# Mutating a nanobody against DNA polymerase III subunit delta

The nanobody covered a mostly helical surface of DNA polymerase III subunit delta from Candidatus Saccharibacteria, where nonpolar side chains lay among charged and polar ones. All structures were computed, and each effect on binding was estimated from the modelled interface rather than measured.

Target sequence: MKDFFENIILNSHATIVEIPRGFGFEFALKKLKFLKDIQIIEFRPTIHGAQKTEIINVEDIEFLQQKANVKSVKKRCFVLMNAEKMNESAQNKFLKLFEEPNANTSFVLLTENKNAFEKTILSRAQILRIPPISEIDSIKMLQKSKLSEDDKKKILFMANGLPGEIDKLLNSKKYFNEQMEIAEFAKRWFLGSKFEKILIVKDLKLERNDILKFLEILLKMVDQTFAQNPKKGATTAKKILRAYDRISKNGNIKLVLLDLIIG

Starting nanobody: QVQLVESGGALVQPGGSLRLSCAASGFTDNIVVMRWYRQAPGKEREWVAGIFVSDGGTSYEDSVEGRFTISRDDARNTVYLQMNSLKPEDTAVYYCAAAVLGDSFPVKLYWGQGTQVTVSS

Computed backbone of the complex, before any changes:
């Protein structure tokens, strides 16, 4: 895994590195900094205009170009943090950097969503996805915490190997409690009869993003339930994934969840 | 203490029938599914049948469907495996298992000690 990513980044002029939501850009950058024999140079969105929106515009890419045109005797990689914040003009400008490579200079587009990029960039870049970290590495992040062993187990369950999510659960009691509330809702659903699930939907007060998290938790519970019988789990997982897709595409929450119960 | 206790394993002739029982105790309405697995000598443990606690839904491995029936007595928290038309290849240690959703949210699998079923003439 590590040698594979190193070879692609070292041998490609431009690479899109997609991380799962909740991984955290800072943790992804830290992982990239373990690459040997290459200098990592961060490039970040800045605040522009009266709206105070954080973007990467054409002028930012022109500045990047000026820095990249300075020749380097050592290999270097410009990492564009949160690169989906490039507007269309910035992406078009960046594409020209891709087409005329400097011998020792490469680019990484670090993003949570590769589909924010124009097809012209997607067709010309290598695309890599950083997987969640291992359970062992997740446990290491928790070792110095003063939390109870039960709370550490809850964080391990909720975070799914996403170090940014682990960090949020560790460092915000409010966030931890909100996520535990969603997890308890998922537990009631998973253990409940059809009638109990219908009652949950009737009194539902969770917002769309919380429903998406609820469905992610259900998927994990299904995966664990059928770990030694994955064929039987696949049918249930497909129904939950369909519900997830419909919710993410602005489907009616109560109708989607009722269809998940009945259909 | 959570506990699964199997009973009913025996020596039977080919074509015979046997009913296995699994009594579950110490669980607090947190069992998702009750299952039977079996393990023949020198082979991996394989899933045989399951029953969901919330709705009674059943499922079976292809090789036993039509011959084995899983059922549950909610009042006694006991699961049964009725095994009919037994074949020598059904010879195995049969294990009861429960997939349990704990307070810390991971689903955990608990196992019984097993009961021996032998089908031979």
């Amino acid at each position: 895994m590590k040698d594979f990513f190193e070879n692609i980044i070292l041998n490609s002029h431009a690479t899109i590195v997609e991380i799962p939501r909740g991984f955290g850009f800072e943790f992804a950058l830290k992982k990239l900094k373990f690459l040997k024999d290459i200098q990592i140079i961060e490039f970040r969105p800045t605040i522009h205009g009266a709206q105070k929106t954080e973007i990467i515009n054409v002028e930012d890419i022109e500045f990047l170009q000026q820095k990249a045109n300075v020749k380097s005797v050592k290999k270097r990689c410009f990492v564009l943090m949160n690169a989906e914040k490039m507007n269309e003009s910035a992406q078009n400008k960046f594409l020209k950097l891709f087409e005329e490579p400097n011998a020792n200079t490469s680019f990484v587009l670090l993003t949570e969503n590769k589909n924010a990029f124009e097809k012209t960039i997607l067709s010309r870049a290598q695309i890599l996805r950083i997987p969640p970290i291992s359970e062992i590495d997740s446990i290491k992040m928790l070792q110095k915490s003063k939390l109870s062993e039960d709370d550490k187990k809850k964080i391990l369950f909720m975070a799914n190997g996403l170090p940014g999510e682990i960090d949020k659960l560790l460092n915000s009691k409010k966030y931890f409690n909100e996520q535990m509330e969603i997890a308890e809702f998922a537990k009631r659903w998973f253990l409940g009869s059809k009638f109990e699930k219908i009652l949950i939907v009737k009194d539902l007060k969770l917002e769309r993003n919380d429903i998406l998290k609820f469905l992610e938790i259900l998927l994990k519970m299904v995966d664990q339930t059928f770990a030694q019988n994955p064929k039987k789990g696949a049918t249930t997982a497909k129904k939950i994934l369909r519900a997830y897709d419909r919710i993410s595409k602005n489907g009616n929450i109560k109708l989607v969840l009722l269809d998940l119960i009945i259909g | 203490q959570v506990q699964l206790v199997e009973s009913g394993g025996a020596l039977v002739q080919p074509g015979g029938s046997l009913r296995l029982s699994c009594a579950a105790s110490g669980f607090t309405d947190n069992i998702v599914v009750m299952r039977w697995y079996r393990q023949a000598p020198g082979k991996e443990r394989e899933w045989v049948a399951g029953i969901f606690v919330s709705d009674g839904g059943t499922s079976y491995e292809d090789s036993v469907e039509g011959r084995f029936t899983i059922s549950r007595d909610d009042a006694r928290n006991t699961v049964y495996l009725q095994m009919n038309s037994l074949k020598p290849e059904d010879t195995a240690v049969y294990y009861c298992a429960a997939a349990v959703l704990g307070d810390s949210f991971p689903v955990k699998l608990y196992w019984g000690q097993g009961t021996q079923v032998t089908v031979s003439s």

Residues were numbered sequentially along each chain, without an antibody numbering scheme. The binder's CDR3 loop supplied much of the starting interface: its L101, F105 and V107 gathered around target M221 and reached the neighbouring helical residues.

## V107->Y

With V107->Y, the binder ended up with far worse predicted binding. Its CDR3 valine had rested against target M221, Q224 and T225, with a backbone hydrogen bond to Q224. The mutant could not be placed reliably, perhaps because a ring was too bulky where the backbone approached so closely. The starting sequence remained the working design.

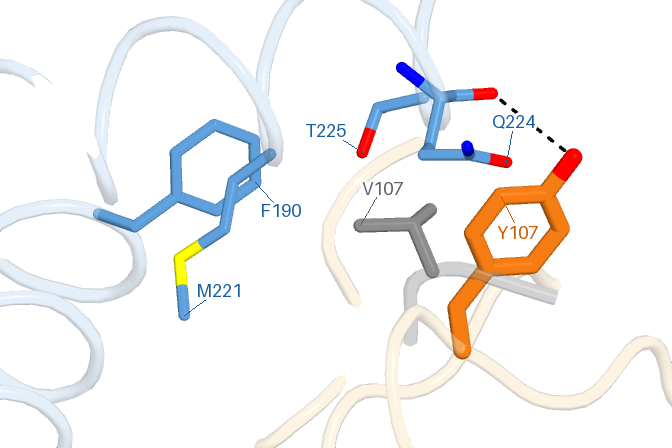
V107->Y near target F190, M221, Q224 and T225, with the old side chain gray, the new one orange and target residues blue. Here and below, any dashes link polar atoms that lie close in one sampled model; the text counts only contacts that most of the models share.

## F105->Y

The predicted interaction with the target benefited from F105->Y. In CDR3, the phenylalanine had contacted target K154, F157, M180, A183, E184, K187 and M221. Tyrosine kept all but M221 and added a hydrogen bond to E184. The gain probably came from a hydroxyl that suited this partly polar site while the ring preserved the packing. This mutant became the working design.

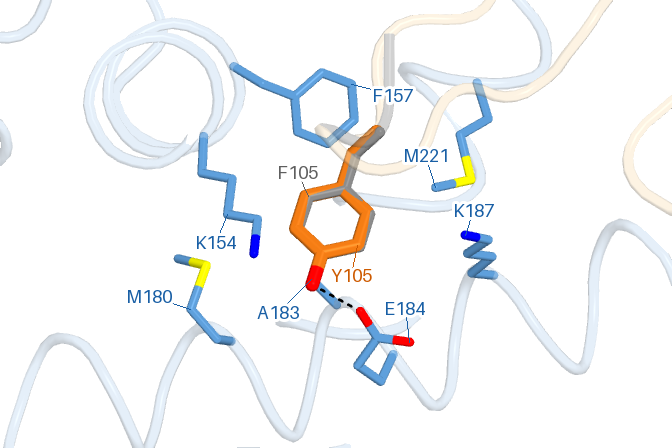
F105->Y among target K154, F157, M180, A183, E184, K187 and M221.

## L101->S

With L101->S in place, the binder was predicted to fall far below the working design. The CDR3 leucine had nestled against target K187, F190, L191 and M221, a largely greasy patch. Small, polar serine probably could not cover it, and no dependable binding arrangement emerged. Leucine stayed.

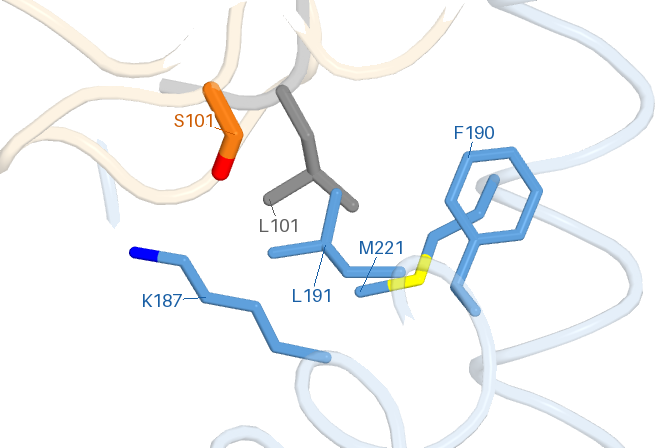
L101->S beside target K187, F190, L191 and M221.

## Y105->N

For Y105->N, the computed call was much weaker binding than the working design. The binder's tyrosine had lain against target F157, M180 and their neighbours while bonding to E184. Asparagine can form hydrogen bonds too, but probably lacked the reach and broad face needed here. Its placement was uncertain, and the mutant was dropped.

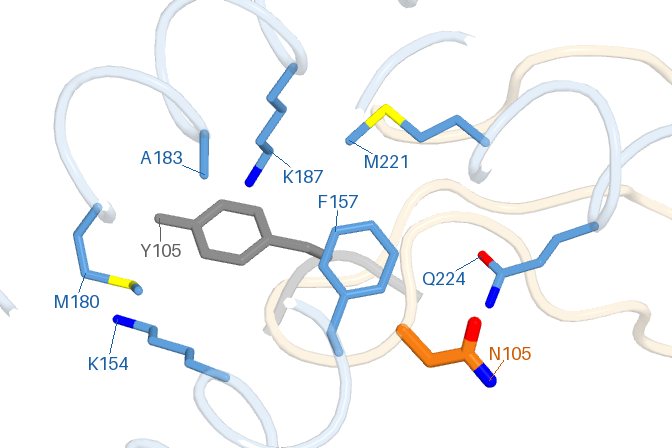
Y105->N laid onto the earlier design's pose, near target F157, M180, A183 and K187.

## S59->D, S104->G and Y105->W

Binding after S59->D, S104->G and Y105->W was predicted to be sharply reduced. Binder S59 in CDR2 had grazed target K232, while binder S104 had touched target K153 and hydrogen-bonded to the backbone of D150. Glycine may have loosened CDR3, and tryptophan may have crowded the tyrosine's site. Without a trustworthy complex, the causes could not be separated, and none of the mutations was kept.

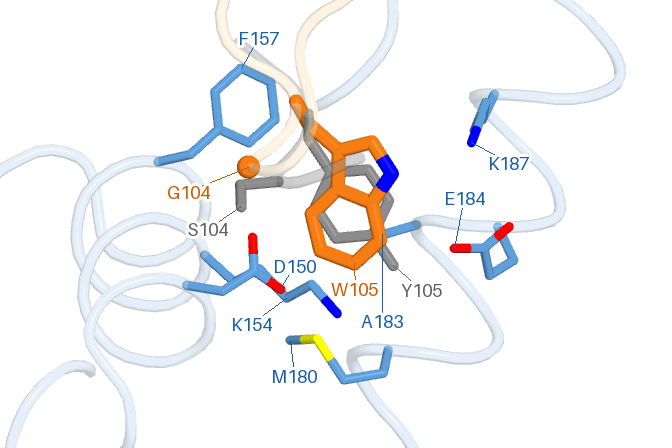
Y105->W and S104->G near target D150, F157, M180 and E184.

## I31->Y, V33->I and S54->T

As for I31->Y, V33->I and S54->T, modelled binding ended up far worse. In CDR1, I31 and V33 had only brushed target L191 and T225, respectively, and S54 in CDR2 had met target G192. Each replacement added bulk, so crowding was plausible, but the light original contacts and unresolved mutant complex explained little. The set was discarded.

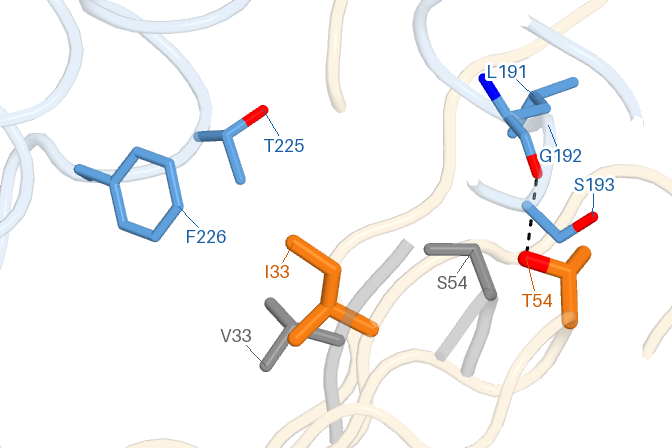
S54->T and V33->I near target L191, G192, S193, T225 and F226.

## S54->N, L101->M and Y105->Q

The computed interaction suffered heavily with S54->N, L101->M and Y105->Q. The binder's contact with target G192 and both CDR3 packing sites were mutated together, and the model found no convincing fit. Losing the ring at binder position 105 was a likely contributor, given the earlier asparagine result there, although the other mutations could also have mattered. The working design stood.

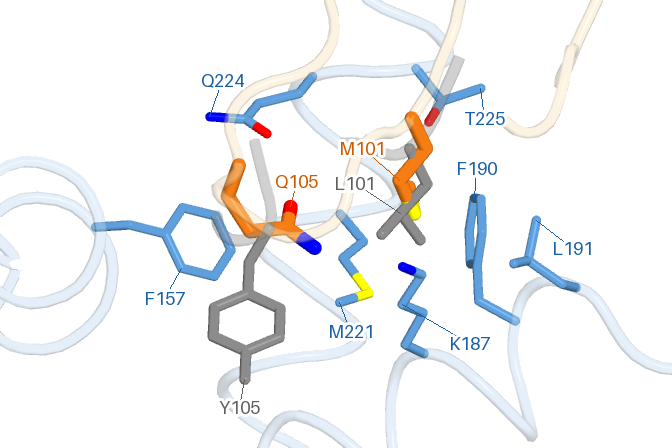
Y105->Q and L101->M near target F157, K187, F190, L191 and M221.

## D29->N, N30->I and L101->V

Carrying D29->N, N30->I and L101->V, the binder badly underperformed the working design in prediction. Both CDR1 residues had merely skimmed target L191, whereas binder L101 had been well packed. The shorter valine may have filled that site poorly, but its effect was not isolated and the mutant's position on the target was unclear. Nothing was carried forward.

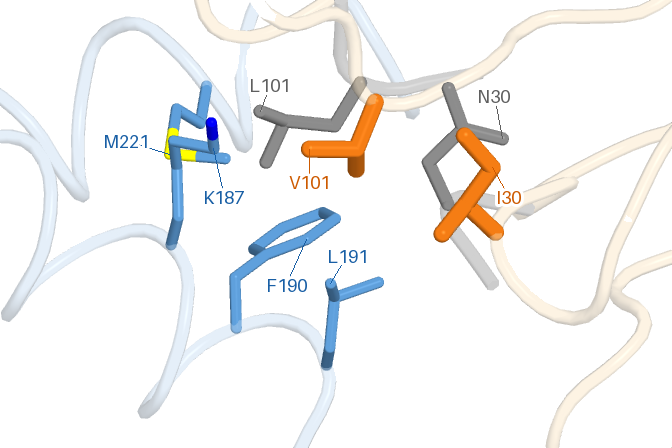
L101->V and N30->I near target K187, F190, L191 and M221.

## V32->F

The prediction for V32->F was greatly weakened binding. This CDR1 valine had leaned on target F190. Aromatic rings can pack well together, but they need room, and the lack of a reliable complex suggested that there was too little. Valine was retained.

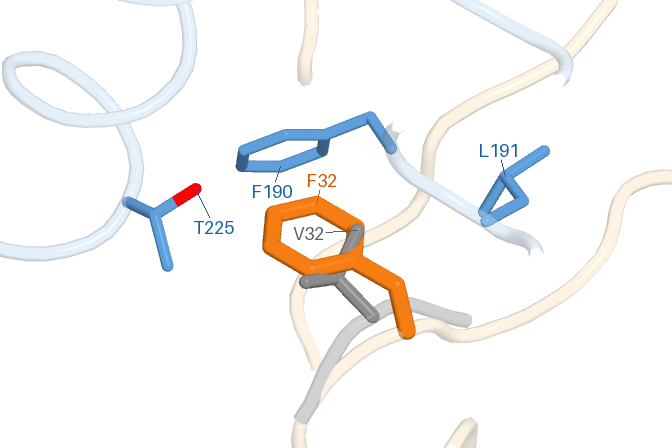
V32->F laid onto the earlier design's pose, beside target F190, L191 and T225.

## Y105->D

Expected binding after Y105->D fell steeply, with no credible pose. The mutation removed the binder's ring from target F157 and M180 and replaced the hydrogen-bond donor to target E184 with a negative charge. Lost packing and repulsion probably outweighed any attraction to the nearby target lysines. Tyrosine stayed.

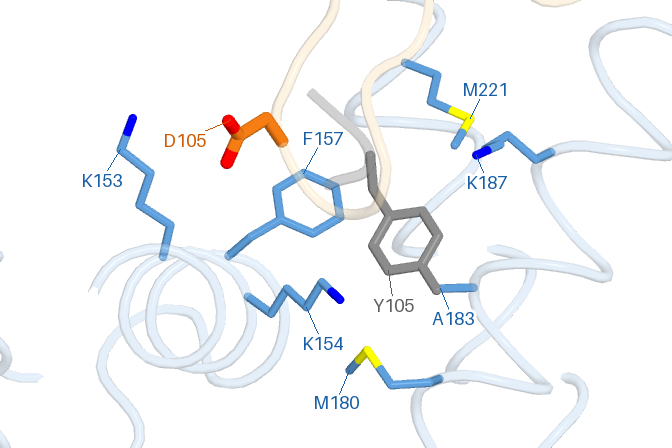
Y105->D near target K153, K154, F157, M180 and K187.

## S54->A, D103->E and L109->E

With S54->A, D103->E and L109->E, the binder ended up with better predicted binding. In CDR2, alanine kept the contact with target G192 and added S193, perhaps because a smaller side chain settled closer to that loop. In CDR3, E103 preserved the salt bridge to target K187, and E109, like the leucine before it, only grazed target Q228. No single mutation could be credited, and all three entered the working design.

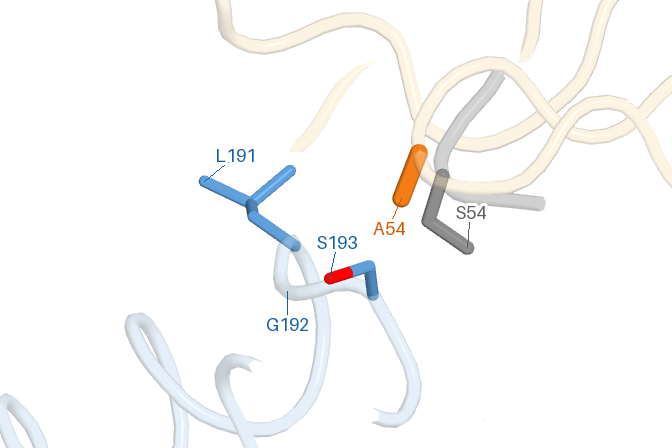
S54->A beside target L191, G192 and S193.

## S104->W, Y105->W and V107->S

The modelled interaction suffered severely under S104->W, Y105->W and V107->S. These CDR3 positions had engaged target K153, the site around E184, and the M221, Q224 and T225 surface, respectively. The tryptophans may have overfilled their space while serine gave up nonpolar packing, though no settled complex was available to check. The mutant was set aside.

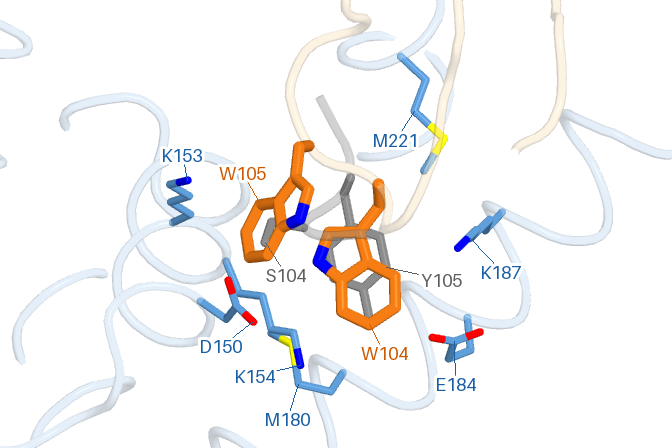
Y105->W and S104->W near target D150, K153, K154, M180 and E184.

## V53->P, G102->E and P106->R

With V53->P, G102->E and P106->R in place, the binder was predicted to outperform the working design. In CDR3, P106 had touched target F157. Arginine kept that contact and formed a salt bridge with target E135, a plausible source of the gain for a long side chain with a charged tip. Binder positions 53 in CDR2 and 102 in CDR3 made no consistent target contact before or after, but could have influenced loop shape. All three mutations were carried forward.

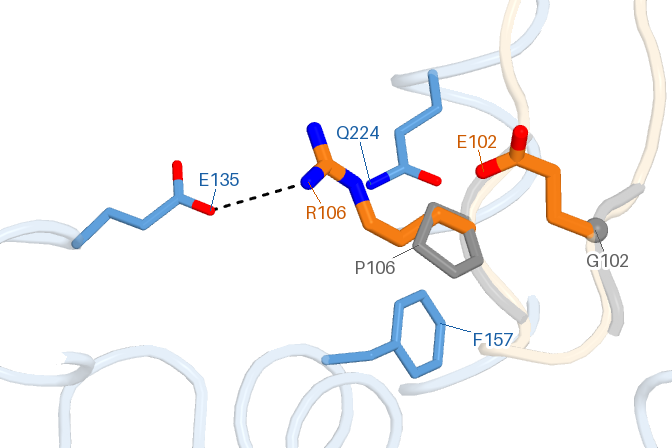
P106->R and G102->E near target E135, F157 and Q224.

## V32->P, F52->V and Y105->R

For V32->P, F52->V and Y105->R, the computed verdict was far weaker binding. Binder V32 had met target F190, binder F52 had met target F226, and binder Y105 had occupied the site beside target F157. Disturbing packing in every CDR at once probably explained why the mutant could not be positioned with confidence. It was not kept.

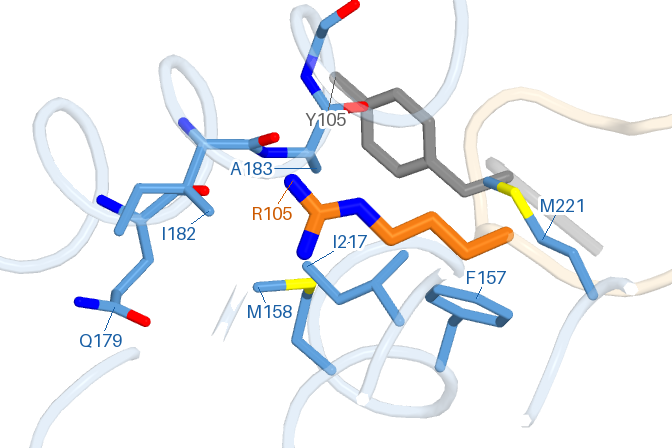
Y105->R laid onto the earlier design's pose, near target F157, A183, E184 and M221.

## L101->V, S104->R and R106->K

Predicted binding after L101->V, S104->R and R106->K was greatly reduced. Binder V101 still touched target K187, L191 and M221 but no longer reached F190. Binder R104 gained a salt bridge to target D150, yet brought positive charge close to target K153. Binder K106 kept target F157 but lost the bridge to E135. Even the binder's unchanged Y105 lost contact with target K154 and M180, suggesting that CDR3 had shifted. These mutations were dropped.

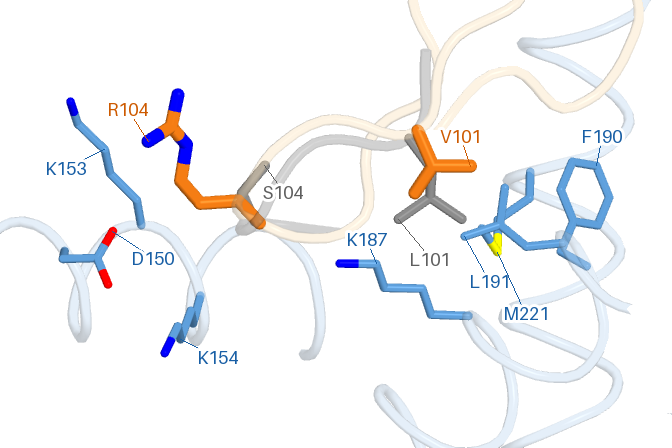
L101->V and S104->R near target D150, K153, F190, L191 and M221.

## The final design

The best design carried V53->P, S54->A, G102->E, D103->E, F105->Y, P106->R and L109->E. It had a confidently modelled interface and was predicted to bind far better than the start.

Final nanobody: QVQLVESGGALVQPGGSLRLSCAASGFTDNIVVMRWYRQAPGKEREWVAGIFPADGGTSYEDSVEGRFTISRDDARNTVYLQMNSLKPEDTAVYYCAAAVLEESYRVKEYWGQGTQVTVSS

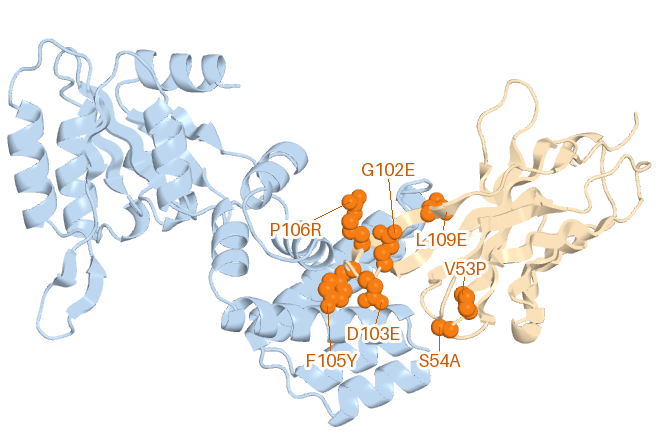
The whole final complex, with the target pale blue, the binder pale orange and side chains that differ from the start as orange spheres.

## What this target wants from a binder

The predictions favored an interface carried by CDR3: leucine at binder position 101 on target F190, L191 and M221, tyrosine at binder 105 packing broadly and bonding to target E184, and compact valine at binder 107 beside target Q224. Binder V32, F52 and W47 added packing against target F190, F226 and K232, respectively, and binder R35 hydrogen-bonded to the backbone of target T225.

Arginine at binder 106, reaching target E135, and alanine at binder 54 were favored only within groups of mutations. The salt bridge from binder E103 was not among the final contacts, so its importance was uncertain.

The predictions disfavored small polar residues at binder 101 and 105, and aromatic rings in place of the valines at 32 and 107. Combinations placing tryptophan, glutamine or arginine at 105 also fared poorly, as did one that gained a new salt bridge while losing established packing.